Substitutions in a minibinder against an HTH araC/xylS-type domain-containing protein

The target is an HTH araC/xylS-type domain-containing protein from Pseudomonadota.

Target sequence: MRATSMHHHARGQLLGTLSGVATVGTAEGRWVVPATSAVWIPPRHGHEFRSHGTVRCWSVYVAEPLCARFPAEPQVLQMSDLLREAVRTAAGGSRHANAPAKRRLDAVILDEILLLPPMPFALPMPGDPRLARIAGAIILRPGERRRMAEWARFGGISPRTLTRLFPAQTGLTFAAWCRSASILKAMELLANGSSVTATAFDLGYETVSGFIAMFKGSLGVTPAAYRRAQTGG

Starting binder sequence: MEELWRRLQEALRRFARNPEASREVKAEIRRLGARIARELDGEFLENIERFLENPTPDSLYAIYETGPGPGAPILVAEFDLGDSVN

A model of the two together, with the target as the first chain:
Amino acid sequence: MRATSMHHHARGQLLGTLSGVATVGTAEGRWVVPATSAVWIPPRHGHEFRSHGTVRCWSVYVAEPLCARFPAEPQVLQMSDLLREAVRTAAGGSRHANAPAKRRLDAVILDEILLLPPMPFALPMPGDPRLARIAGAIILRPGERRRMAEWARFGGISPRTLTRLFPAQTGLTFAAWCRSASILKAMELLANGSSVTATAFDLGYETVSGFIAMFKGSLGVTPAAYRRAQTGG
Amino acid sequence: MEELWRRLQEALRRFARNPEASREVKAEIRRLGARIARELDGEFLENIERFLENPTPDSLYAIYETGPGPGAPILVAEFDLGDSVN
């Protein structure tokens, strides 16, 4: 596991991954960042970074005066193909030898960041260590099903404490959070080429139709349509 | 100064993409950094050492912010953050 300690800097930062999964933490919360998303961190905002295994990542640092148009709070955004390719090109030391061409590429990157849609949900991590223990276990094995009382026992808290504190710290009920964790993992599996059927069963669904209904209900598109957009990619 | 800075930036990018590869790249970074630092105040060399010990987007950014010349409107970096095999 690789991590940066909590720190801040003047520039705003958009952080994304090319492969693997990372968590970005701030005082407001912690978010999982799979390759299908990127996290915006406002100027001078404290943050830390943790990888879950091997991660290839990228960052774009935006000069503070330009950040006025960007969100004032950390936000998880949907990654685009245009931004991904532009970032890869810019990071490669620029094949554009001349300054005007480089300025145009940078302008495309800046414009594209401003157009990234927010994720329809973010997967926040709770700050309380007992809740974080529960959340971390779910993220590592999202197909493992347990009743709420079993998760509460695992975290060393009562079910009442779990149902009260989890929304207070994440903005989501525990059940909604678990669904969001499953959806986020599904997006990753589908983007990596897993079939809809394999994804459903890896996430512990008894039927593919149940998985499809949940995924579409949450994201507005079927898993198959999502997979085509990512792998047609 | 501009040429030294350009060369340092190229070396920093090479190291960021392959931190395992080269004692020689580290030596070049330190040499170029020391030459540039003679014209600077502040934490520039400390930031270089932090980056060489833990190459991350943030540690590279610190070098760029304490280095010579005006900052670009955006800065882009790509990193391999997997466990060292060393």

All structures and effects on binding described here are computed predictions, not measurements.

A77H, in the binder's strand, is predicted to be neutral. Histidine keeps the alanine's backbone hydrogen bond with target Ser59 and adds packing against target Tyr61, as does binder Leu75. The extra contact brings no evident advantage, and the starting design remains the incumbent, the running best on which each new design is built.

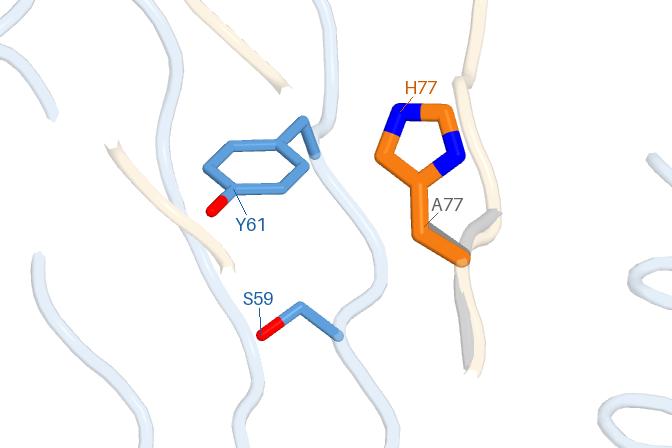
A77H with target Ser59 and Tyr61; close-ups show the old side chain in gray, the new one in orange and target residues in blue. Only one of the repeated predictions is pictured each time, with dashes for its possible hydrogen bonds; the discussion ignores those that don't recur across predictions.

P57N+I74Y is predicted to be deleterious and is dropped. In the incumbent, the binder's helical Pro57 rests against target Cys57 and Tyr61, while its strand residue Ile74 lies among target Val60, Val62, Asp106 and Ile109. The variant cannot be placed reliably on the target, so its contacts are unknown. Tyrosine may be too bulky for that largely aliphatic patch, but either substitution could be responsible.

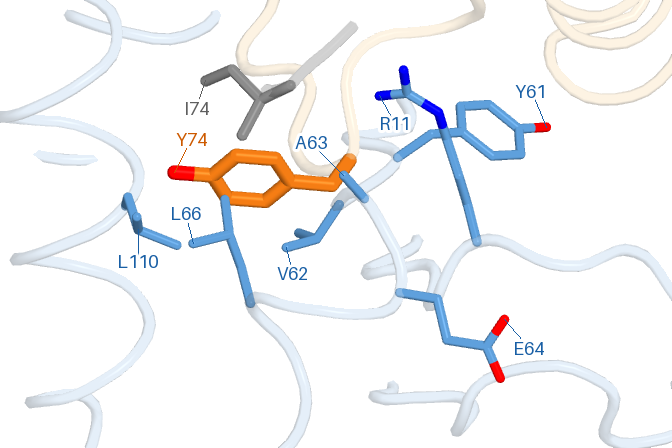
I74Y, superposed on the earlier design's pose, with target Arg11, Tyr61, Val62, Leu66 and Leu110.

R17T, in the binder's first helix, leaves computed binding about the same. Arginine only grazes target Ala91 and Gly92, and the shorter threonine makes no lasting contact, so the position appears peripheral. The incumbent stands.

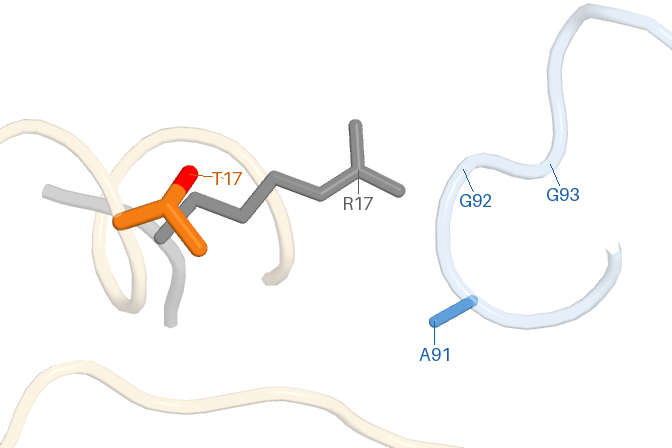
R17T with target Ala91, Gly92 and Gly93.

G82N, in the loop after the binder's strand, is predicted to be harmless. Glycine brushes target Arg2 and Thr54, whereas asparagine settles against Thr54. Elsewhere, binder Asp58 loses its hydrogen bond to target His47. These small changes may offset each other, and glycine is retained.

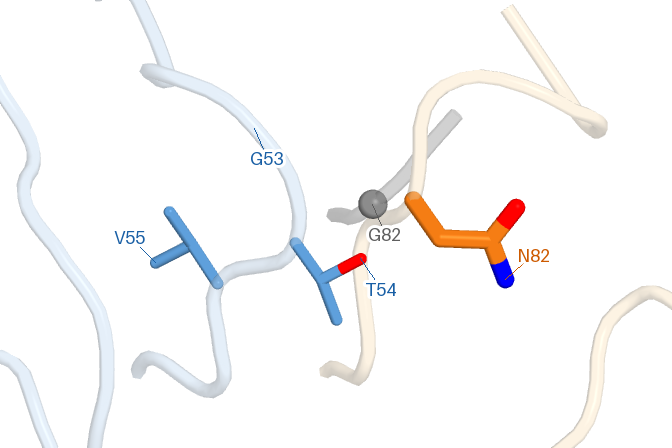
G82N with target Gly53, Thr54 and Val55.

With D58E+G71E, the modelled interface improves, and this design becomes the incumbent. In the binder's fourth helix, Asp58 hydrogen-bonds to target His7, His9, Gln13, His47 and Tyr61; the longer glutamate keeps only the His7 bond and lies against target Thr4 and His7. In the loop before the binder's strand, Gly71 scarcely reaches target Arg11, whereas Glu71 packs against it and forms a salt bridge. Binder Asn54 also gains a hydrogen bond to target Arg2. Pairing opposite charges is a plausible benefit, but neither substitution is tested alone.

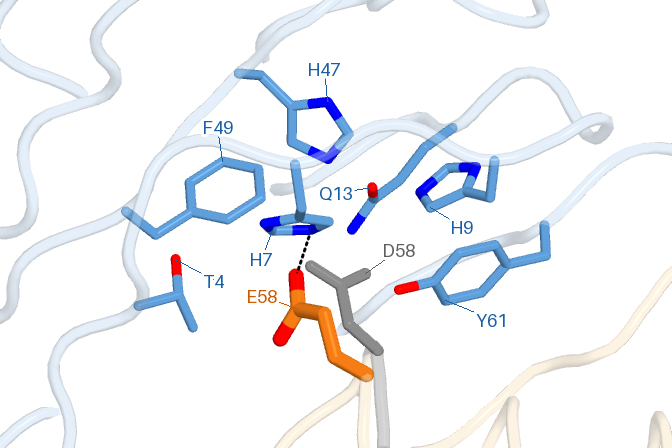
D58E with target Thr4, His7, His9, Gln13, His47, Phe49 and Tyr61.

P70A sends computed binding up sharply and is carried forward. Proline at this binder loop position has no persistent target contact, whereas the alanine backbone hydrogen-bonds to target Arg11. Binder Phe51 now meets target Met1, and binder Pro55 and Thr56 engage target Arg2. Removing the proline ring may free the loop to fit the target better. The gain comes despite some losses, including the salt bridge from binder Glu71, which therefore seems dispensable.

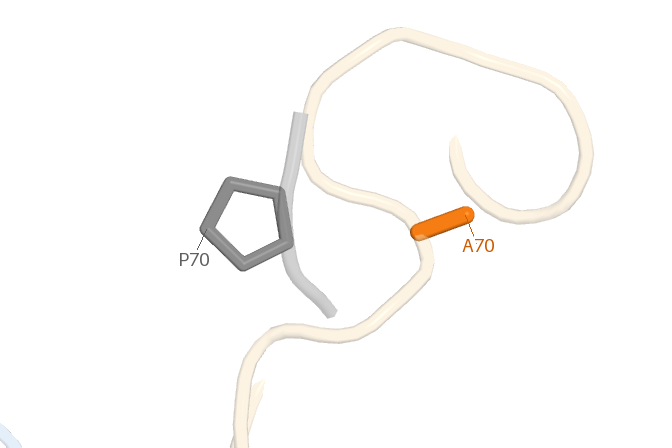
P70A, with the old binder superposed on the new pose and no target residue near enough to draw.

E78W+F79W, in the binder's strand, is predicted to bind worse and is set aside. Glu78 touches target Ala91, and Trp78 extends this to target Leu18 and Arg88. Trp79 keeps the phenylalanine's backbone bond and packing with target Cys57 but loses target Met1 and Leu15. Binder Phe51 also parts from Met1. Adjacent indole rings may be too bulky to seat well, although their individual effects cannot be separated.

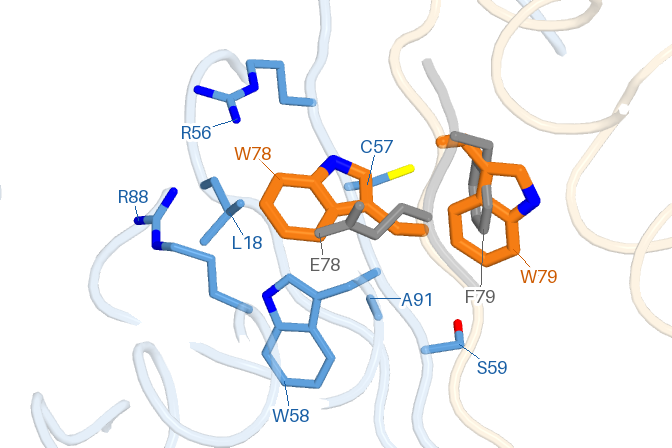
E78W+F79W with target Leu18, Arg56, Cys57, Trp58, Ser59, Arg88 and Ala91.

A72S, in the loop preceding the strand, is predicted to be neutral. Serine preserves the backbone hydrogen bond to target Arg11 and adds a hydrogen bond to target Lys102. Binder Phe51, Pro55 and Thr56 meanwhile lose contacts with the target's N-terminus, perhaps cancelling the gain. Alanine stays.

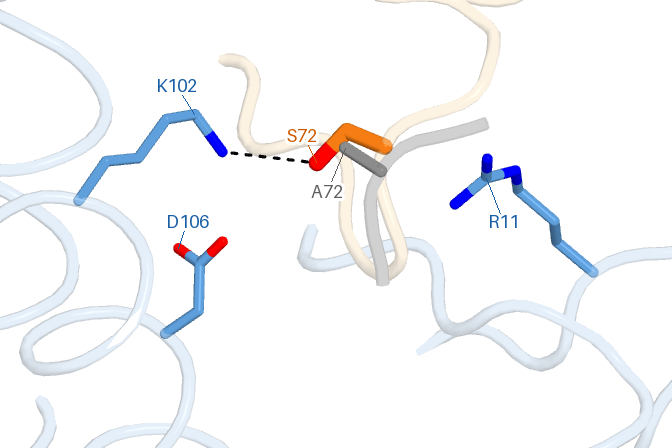
A72S with target Arg11, Lys102 and Asp106.

F79L is predicted to be beneficial and joins the incumbent. Leucine maintains the strand's backbone bond with target Cys57 but gives up the ring's packing against target Met1, Leu15 and Cys57. Contacts shift elsewhere: binder Pro57 gains target Phe49, and binder Pro55 trades its backbone bond with target Arg2 for packing. A smaller side chain may let the binder settle more comfortably, which would also fit the result for the tryptophan pair.

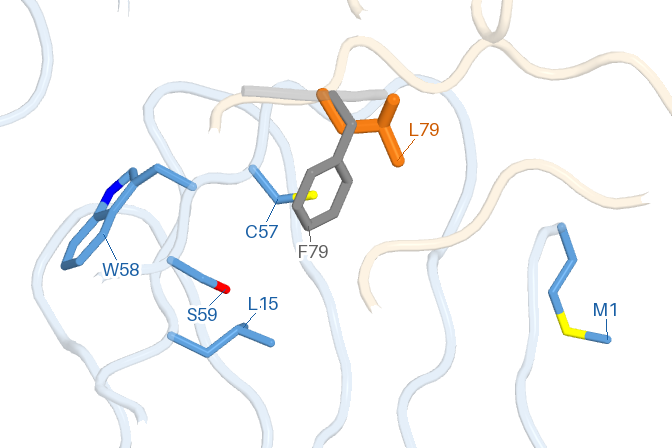
F79L with target Met1, Leu15, Cys57, Trp58 and Ser59.

With R13Q+A77Y, computed binding goes down, so neither substitution is kept. In the binder's first helix, glutamine removes the positive charge that Arg13 holds near target Arg56 but makes no stable contact itself. Binder Tyr77 keeps the backbone bond with target Ser59 and leans on target Tyr61, much as histidine does at this position. Both changes look chemically reasonable, and the contacts do not explain the decline.

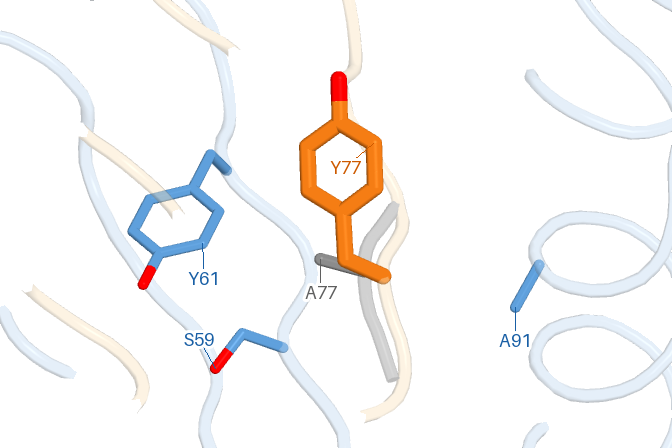
A77Y with target Ser59, Tyr61 and Ala91.

L75M leaves the modelled interface essentially unchanged and is not adopted. Like leucine, the flexible, nonpolar methionine lies against target Arg11 and Tyr61 and keeps the strand's backbone bond with the latter.

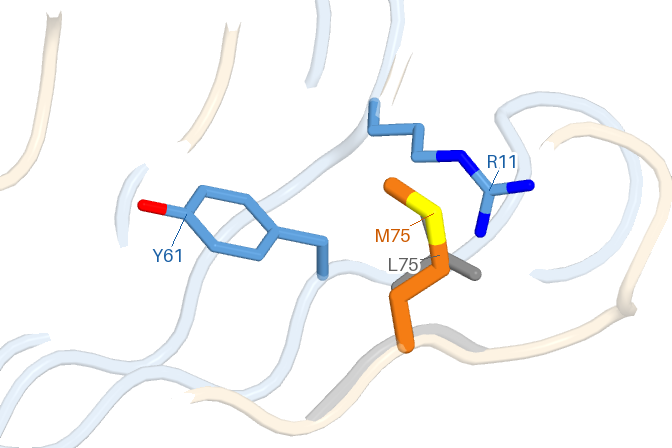
L75M with target Arg11 and Tyr61.

L75I is predicted to be harmless, and the incumbent keeps leucine. The β-branched isoleucine reproduces the packing against target Arg11 and Tyr61 and the backbone bond. This position seems to accept medium-sized hydrophobic side chains of different shapes.

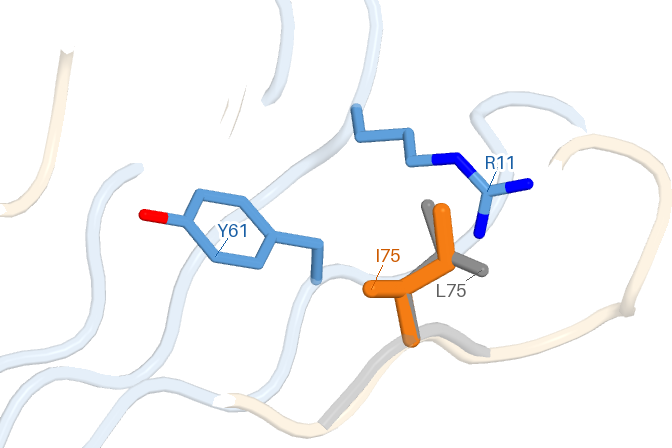
L75I with target Arg11 and Tyr61.

P19F, in a binder loop, has no clear effect on computed binding and is not retained. Proline only skims target Arg2, and phenylalanine finds no consistent partner despite its size. A new hydrogen bond from binder Ser84 to target Ser51 accompanies lost packing against target Arg2 and Val87.

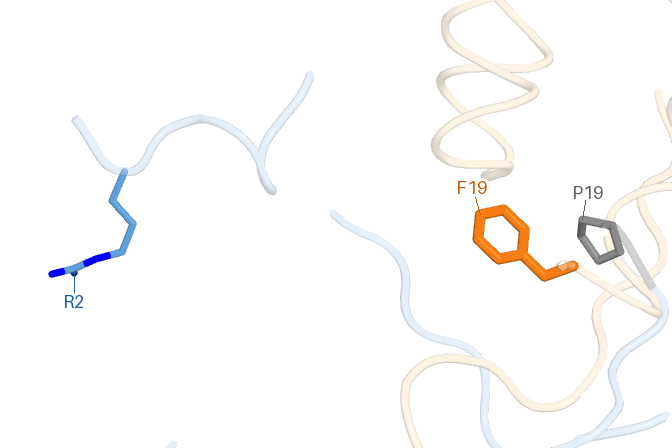
P19F with target Arg2.

With V76H, the modelled interface deteriorates severely, and the design is rejected. In the incumbent, this strand valine nestles among target Val60, Val87, Ala90 and Ala91. The variant has no reliable bound arrangement, so the cause can only be inferred: a larger, polar imidazole probably suits this nonpolar pocket poorly.

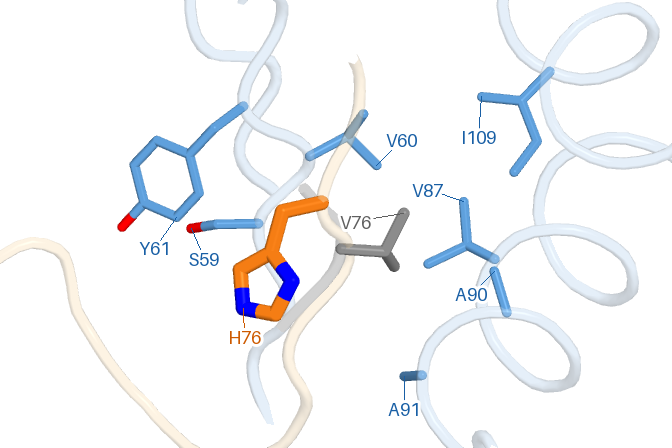
V76H with target Val60, Val87, Ala90, Ala91 and Ile109.

L81P, at the end of the binder's strand, is predicted to be very harmful and is discarded. Leucine contacts target Arg2 and Phe49 and forms a backbone hydrogen bond with target Val55. Proline merely rests against Val55, and binder Pro55 and Pro57 also lose their packing on target Arg2 and Phe49. Lacking an amide hydrogen, proline probably disrupts strand pairing while also removing leucine's reach.

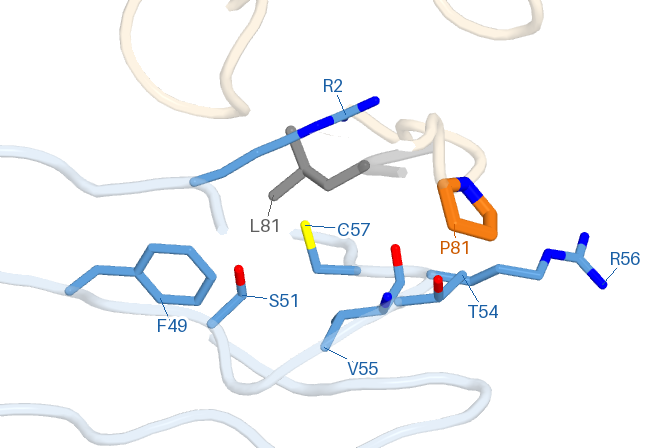
L81P with target Arg2, Phe49, Ser51, Thr54, Val55, Arg56 and Cys57.

E58Q is predicted to be neutral, so glutamate remains. Glutamine makes the same hydrogen bond and packing with target His7, and the backbone of binder Asp83 gains a bond to target Thr54. A negative charge appears unnecessary at this helical position.

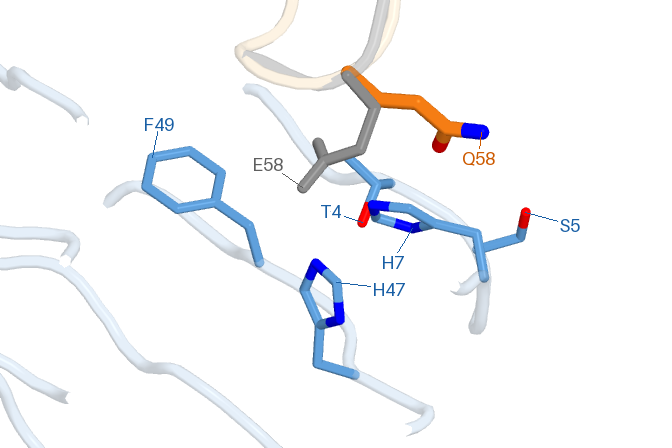
E58Q with target Thr4, Ser5, His7, His47 and Phe49.

The best design overall carries D58E+P70A+G71E+F79L. It is predicted to bind far better than the starting design, and its interface is modelled with confidence.

Final binder sequence: MEELWRRLQEALRRFARNPEASREVKAEIRRLGARIARELDGEFLENIERFLENPTPESLYAIYETGPGAEAPILVAELDLGDSVN

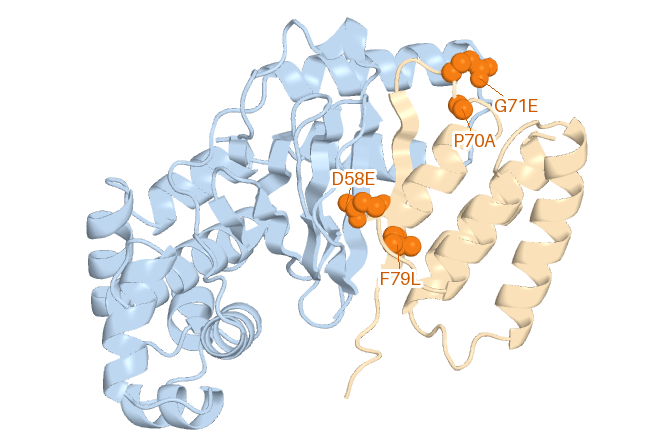
The final complex, with the target in pale blue, the binder in pale orange and side chains that differ from the start as orange spheres.

The predictions favor a binder that pairs with the target's strand, with backbone hydrogen bonds from binder positions 73, 75, 77, 79 and 81 to target Ala63, Tyr61, Ser59, Cys57 and Val55, respectively. Along this stretch they favor aliphatic side chains: Ile74 and Val76 against nonpolar target patches, leucine over phenylalanine at 79, and leucine at 81. Position 75 accepts leucine, methionine or isoleucine, and the binder's acidic Glu78 and Asp80 complement target Arg56.

Outside the strand, the predictions favor alanine over proline at binder position 70, in a loop whose backbone engages target Arg11. Binder Pro57 packs against target Phe49, binder Tyr61 lies against target His9, Arg11 and Tyr61, and either glutamate or glutamine at 58 supplies a hydrogen bond to target His7. The clearest things to avoid are histidine at 76 and proline at 81. P57N+I74Y, E78W+F79W and R13Q+A77Y are also disfavored, though they are tested only as pairs.